# A nanobody against the helical face of NADH dehydrogenase 1 alpha subcomplex subunit 5

The surface covered in this run was formed mostly by two helical stretches of the target, one from the middle of the chain and one near its C-terminus, with aromatic and aliphatic side chains set among charged and polar ones. The target was NADH dehydrogenase [ubiquinone] 1 alpha subcomplex subunit 5, part of mammalian respiratory complex I, and the binder was a 119-residue nanobody. All structures and binding outcomes here were computed, and none was measured.

Target sequence: MAGLLKKTTGLVGLAVCESPHKRLRILYTKILHVVQQMPKSAAYRKYTEQITNEKLSMVKVESDVKKLEDQLQGGQIEEVILQAENELSWQEK

Starting nanobody: QVKLQESGGGLVQPGGSLRLSCASSVPISSLALMGWYRQAPGKQRELVAGILIGGLIIYADSVKGRFTISRDDAKNTVFLQMNSLTTEDTAVYYCNALEDRGGRFVHYWGQGTQVTVSS

Predicted structure:
């Protein structure tokens, strides 16, 4: 991992993310684009849009990673990123 | 056909805790969304907490900080840990799941479990 800080998250197999705000903005934006192809009445679309818009708003406003982690309530920021990656991966099947 | 069975409801004093469980007849790792709703007498059913297949979680504002939703894929079970309960949390709590059947989402509901918070 040339050019990245070599700190552990303390979690098995979960590497530190150097640019978490940028990564999350990309992931949440992609998630929104995918669910917008679903019927507006679908519960999955409704809740996914609500959750994703709320979290994207936090990412845009809160510059401190530790405070962002507290607001997102998904664990370390790398765990939050994994959750978003898993959601997008499921959607793109 | 997805079958959902809630358990863990009961009578508890204000400030107490309860843990609700929702067992699924199918792997919960295949369900797009699982969540908890509640309905108090004379009120509409409202979302309490939900967890998406990828792990994204939502809470109603009234329960943030007090309730925690979680899942155990090995047990096909979703949990709702409810702490610091007040009389306003009294309701029938329903488990909900959303199944993706070839691009069509199908809703399933449990029968509900009563939570009563009173002195």

Numbering runs sequentially along each chain and follows no antibody scheme. Each step mutated the reference, meaning the best design so far, and was compared with it. The starting nanobody had no reliable placement on the target, so its residues had no contacts that could be assigned.

## The CDR2 and CDR3 loops

Step 1, G54D, put an acidic side chain on a CDR2 glycine. It came out behind in the prediction and had no dependable pose. Glycine permits turns and close approaches that other residues do not, and that freedom may have mattered.

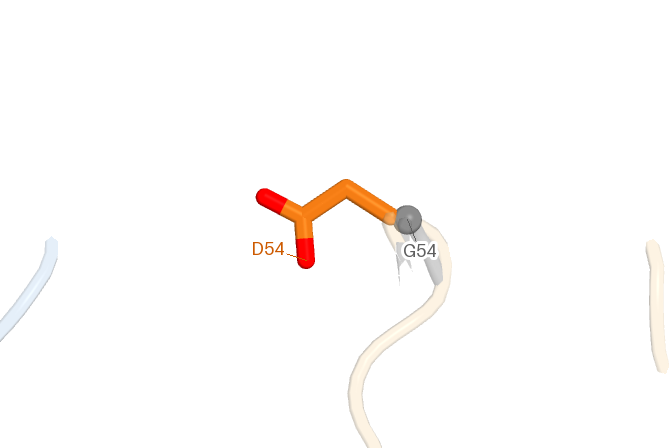
G54D, with the old binder laid onto the new pose and no target residue near enough to draw; close-ups show old side chains in gray, new ones in orange and target residues in blue. Only one of the repeated predictions is pictured each time, with dashes for its possible hydrogen bonds; the text goes by what most predictions agree on, which may be fewer bonds.

Step 2 combined I53L in CDR2 with F105W in CDR3, reshaping one hydrophobic side chain and enlarging another. The pair was less likely to bind, by the model. Placement remained uncertain, and neither mutation could be blamed alone.

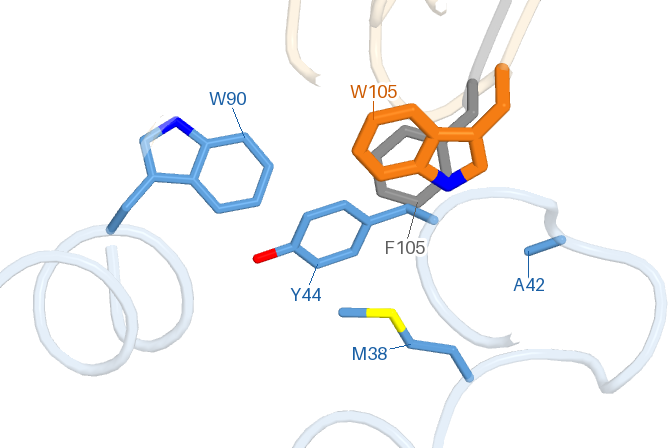
F105W with target M38, A42, Y44 and W90.

Step 3 changed the same CDR2 isoleucine to an acid, I53D. This fell behind in the prediction, again without a settled pose. Losing hydrophobic surface was a plausible cause.

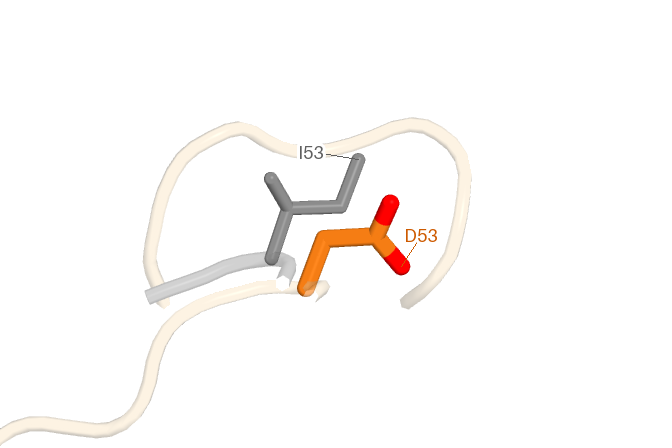
I53D, with the old binder laid onto the new pose and no target residue close enough to show.

In step 4, L98Y replaced a CDR3 leucine with an aromatic ring. The prediction was essentially unchanged. The complex stayed unresolved, and the mutation was not kept.

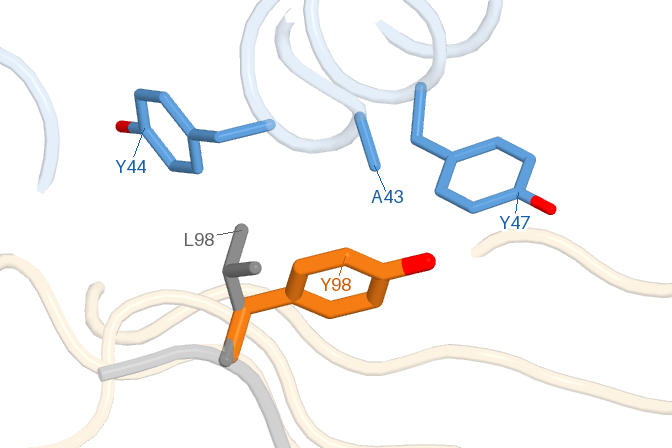
L98Y with target A43, Y44 and Y47.

Step 5 returned to the CDR2 glycine with G54R, and the model made binding less likely. No credible pose emerged. Since both charges had now lost ground here, the trouble may have been the presence of a side chain at all.

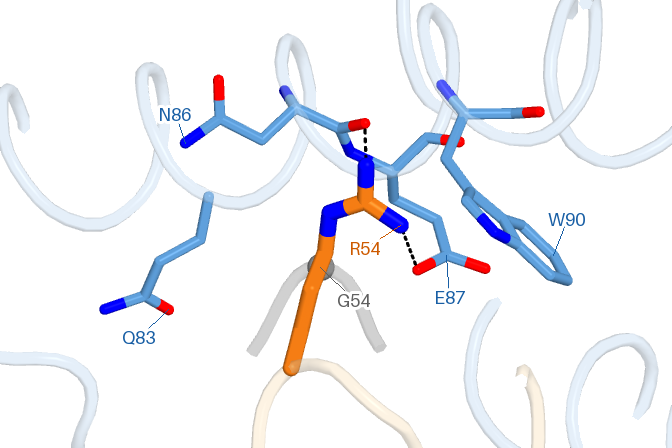
G54R with target Q83, N86, E87 and W90.

Step 6 gave the neighbouring glycine a bulky ring, G55Y. It came out behind in the prediction, with no trustworthy contacts to explain why.

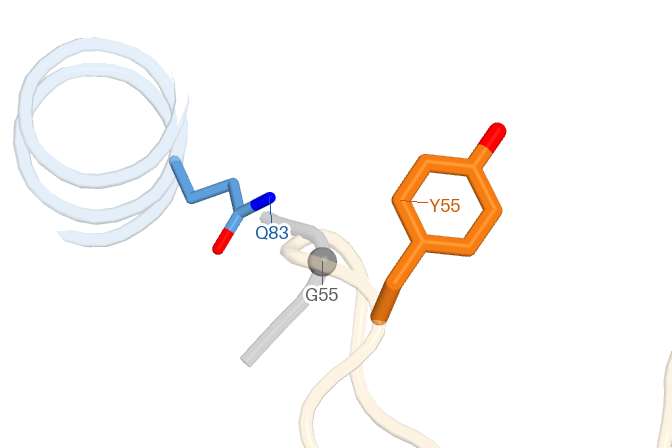
G55Y with target Q83.

Step 7, L52K, traded a CDR2 leucine for a flexible cation. By the model, this variant was less likely to bind. Its position was unsettled, though a charge would be costly if this site needed burying.

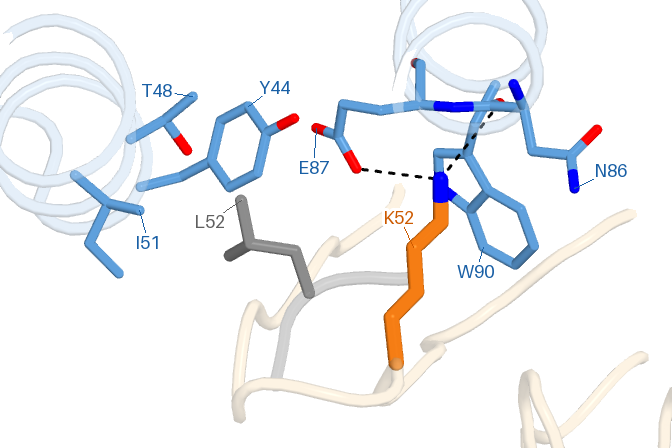
L52K with target Y44, T48, I51, N86, E87 and W90.

Step 8 made the same exchange further along the loop, L56K. It trailed the reference in the prediction and found no firm placement.

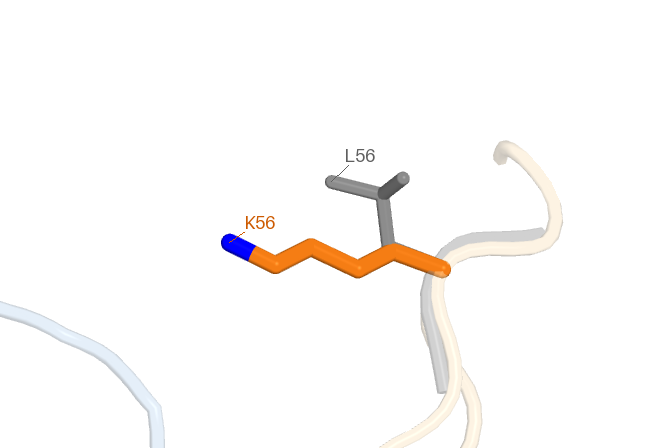
L56K, with the old binder laid onto the new pose and no target residue within drawing distance.

Step 9 tried a neutral polar residue there, L56Q. This also came out behind in the prediction, with the pose undetermined. Together, the two results suggested that the position preferred a hydrocarbon side chain.

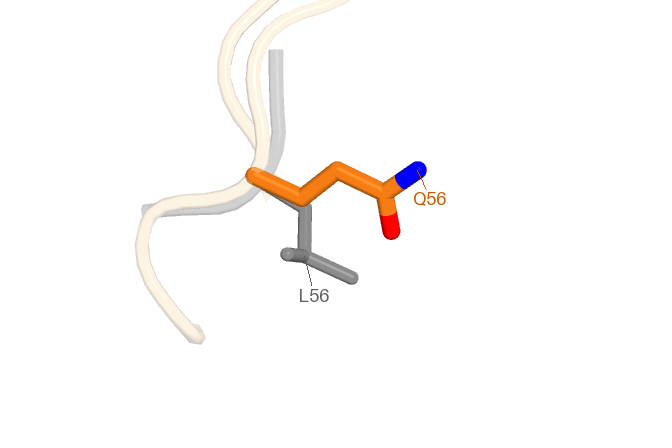
L56Q, with the old binder laid onto the new pose and no target residue near enough to appear.

## Along CDR3

Step 10, D100R, reversed a charge in CDR3, where the aspartate had no assignable partner. The design came out far ahead in the prediction and became the reference. The nanobody now had a defined pose, with R100 lying against target W90. Arginine's long chain and flat, positive tip suit a tryptophan ring much better than a short carboxylate does, which probably helped to fix the orientation.

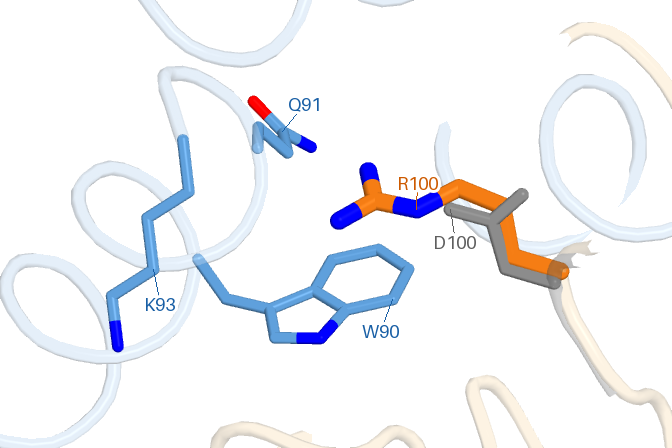
D100R with target W90, Q91 and K93.

Step 11 was F105L, at a CDR3 phenylalanine that rested on target M38, A42 and Y44. The modelled interface deteriorated sharply, and the pose was no longer reliable. Leucine is still hydrophobic, so this patch seemed to need the reach or flat face of the ring.

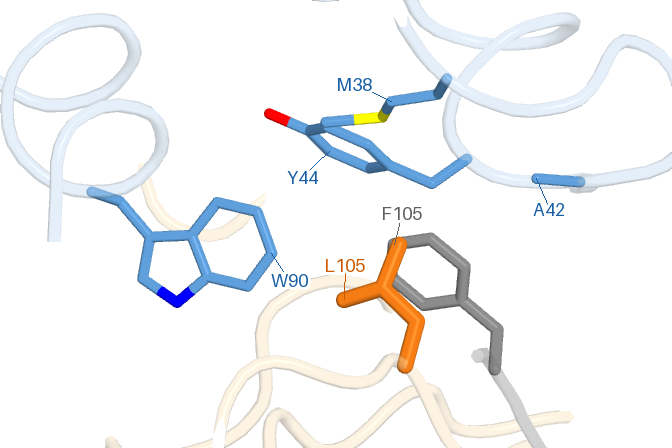
F105L with target M38, A42, Y44 and W90.

## CDR1 and CDR2 against the helices

Step 12 paired L56I in CDR2 with R101L in CDR3. L56 had leaned on target K55 and E87, whereas R101 had no consistent partner. The modelled interface improved greatly, and both mutations were carried forward.

I56 now packed against target I51 and Q83, L101 still made no lasting contact, and R100 gained a hydrogen bond to the backbone of target W90. Binder L33 lost its packing on target Y47, binder Y37 its hydrogen bond to the same tyrosine, and binder I58 its contact with target Q50. Isoleucine's branch may have fitted better against the nonpolar target I51, but an indirect effect of L101 on CDR3 was also possible, and neither mutation was tested alone.

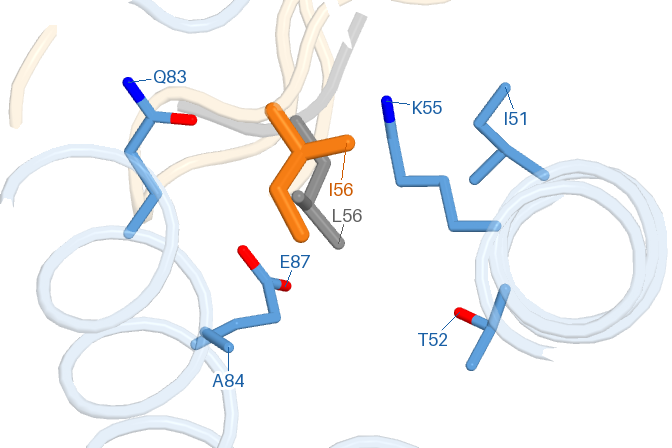
L56I with target I51, T52, K55, Q83, A84 and E87.

Step 13, L33V, shortened a CDR1 leucine that only grazed target Y47. The model judged the variant much less likely to bind. The pose shifted: V33 and binder Y37 moved onto target Y44, and binder L47 met target A43 and Y44. Meanwhile binder A32 and L52 lost Y44, and Y37 left target Y47. Despite its slight contact, L33 apparently helped hold its neighbours in register over the two tyrosines.

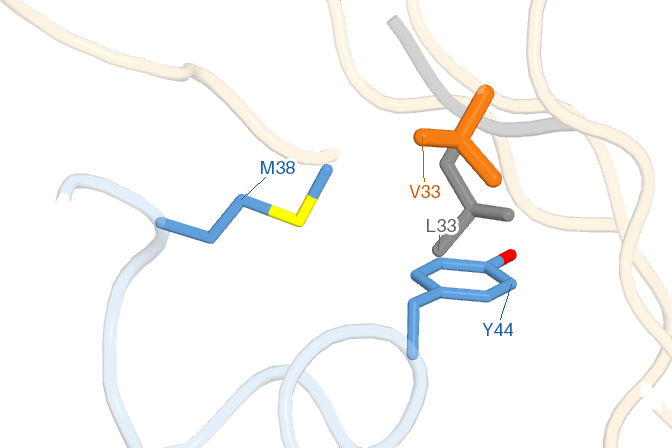
L33V, with the old binder laid onto the new pose, and target M38 and Y44.

Step 14 added a single methyl group, G54A, where the CDR2 glycine's backbone hydrogen-bonded to target E87. The variant fell far behind in the prediction and lost its defined pose. Even a methyl may have crowded this close approach or strained the turn, consistent with the aspartate and arginine results.

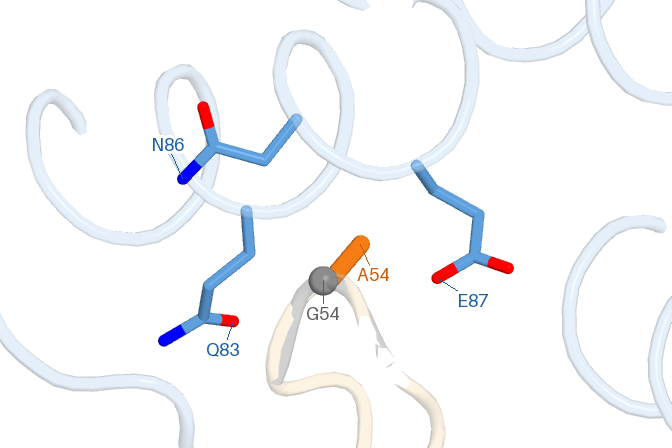
G54A, with the variant laid onto the earlier design's pose, and target Q83, N86 and E87.

Step 15 combined G54A with I57M, changing the glycine bonded to target E87 and a CDR2 isoleucine that just brushed target I51. The modelled interface deteriorated badly. This time a pose survived, with A54 keeping the backbone bond and packing on target Q83, N86 and E87. M57 only skimmed target I51 and Q73, and binder Y37 lost target Y47. The contacts did not readily explain so large a loss, but G54A had been enough to cause one by itself.

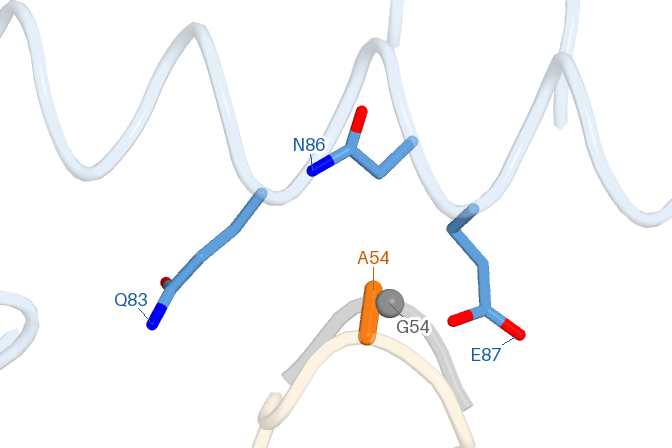
G54A with target Q83, N86 and E87.

Step 16 brought together A32S and I58P. In CDR1, A32 had nestled against target Y44 and W90, while I58, in CDR2, had covered target Y47 and I51. By the model, binding became far less likely, and no dependable pose remained. Serine put a hydroxyl beside two rings, and proline both shortened a packing side chain and constrained the backbone, so either could have been responsible.

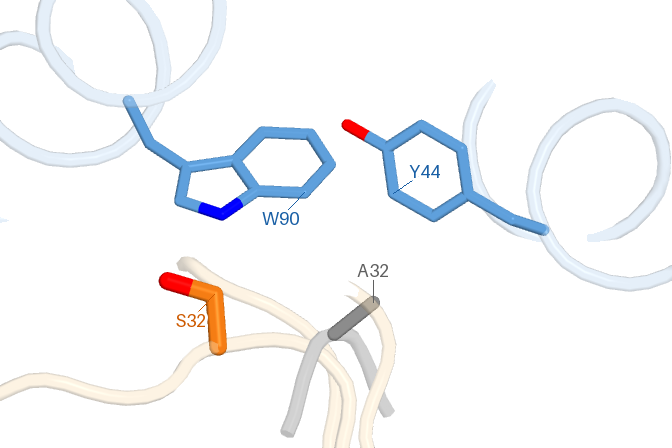
A32S with target Y44 and W90.

Step 17, I53V, trimmed one carbon from a CDR2 residue that sat on target W90. It came out ahead in the prediction and became the reference. V53 kept the W90 contact, while binder Y37 no longer packed on target Y47. The contacts left the gain unexplained, although a smaller side chain that stayed branched and nonpolar may have fitted more easily beside the ring.

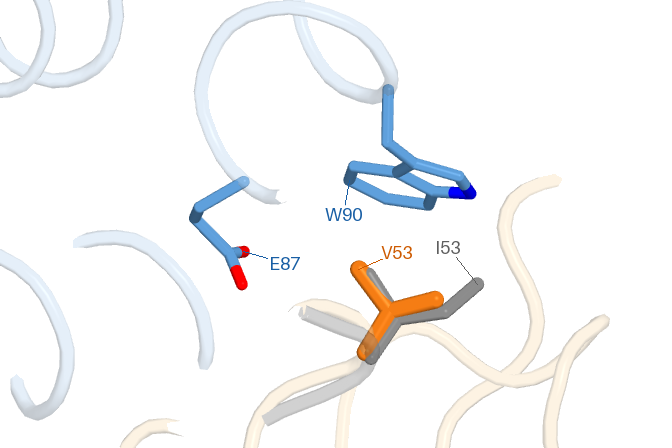
I53V with target E87 and W90.

## The whole interface

The best design carried I53V, L56I, D100R and R101L. It finished far ahead of the start in the prediction, with a confidently modelled interface.

Final nanobody: QVKLQESGGGLVQPGGSLRLSCASSVPISSLALMGWYRQAPGKQRELVAGILVGGIIIYADSVKGRFTISRDDAKNTVFLQMNSLTTEDTAVYYCNALERLGGRFVHYWGQGTQVTVSS

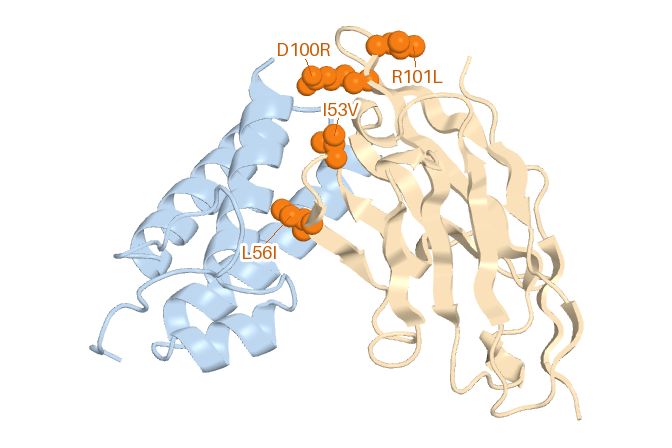
The final complex, with the target in pale blue, the binder in pale orange and the side chains that differ from the start as orange spheres.

The predictions favored a binder that covered the target's exposed aromatic rings. Target W90 took arginine at binder position 100, which also hydrogen-bonded to the backbone of target W90 and Q91, along with compact nonpolar residues, V53 and A32. Target Y44 was enclosed by binder A32, L52, L98 and F105, the last also reaching target M38 and doing much better as phenylalanine than as leucine.

Along the helices, the model favored aliphatic side chains: binder I56 against target I51, K55 and Q83, binder I58 against target Y47 and I51, and framework L47 against target Y47. Position 54 was best left as glycine, its backbone bonded to target E87. Framework K64 formed a salt bridge with target E54, though no step tested its worth.

The predictions argued against side chains at binder position 54, a bulky ring at 55, aspartate at 100, and the charged or polar residues tried at 52, 53 and 56, although most of that evidence came from designs without a reliable pose. They also disfavored shrinking L33 or F105, and making A32S and I58P together.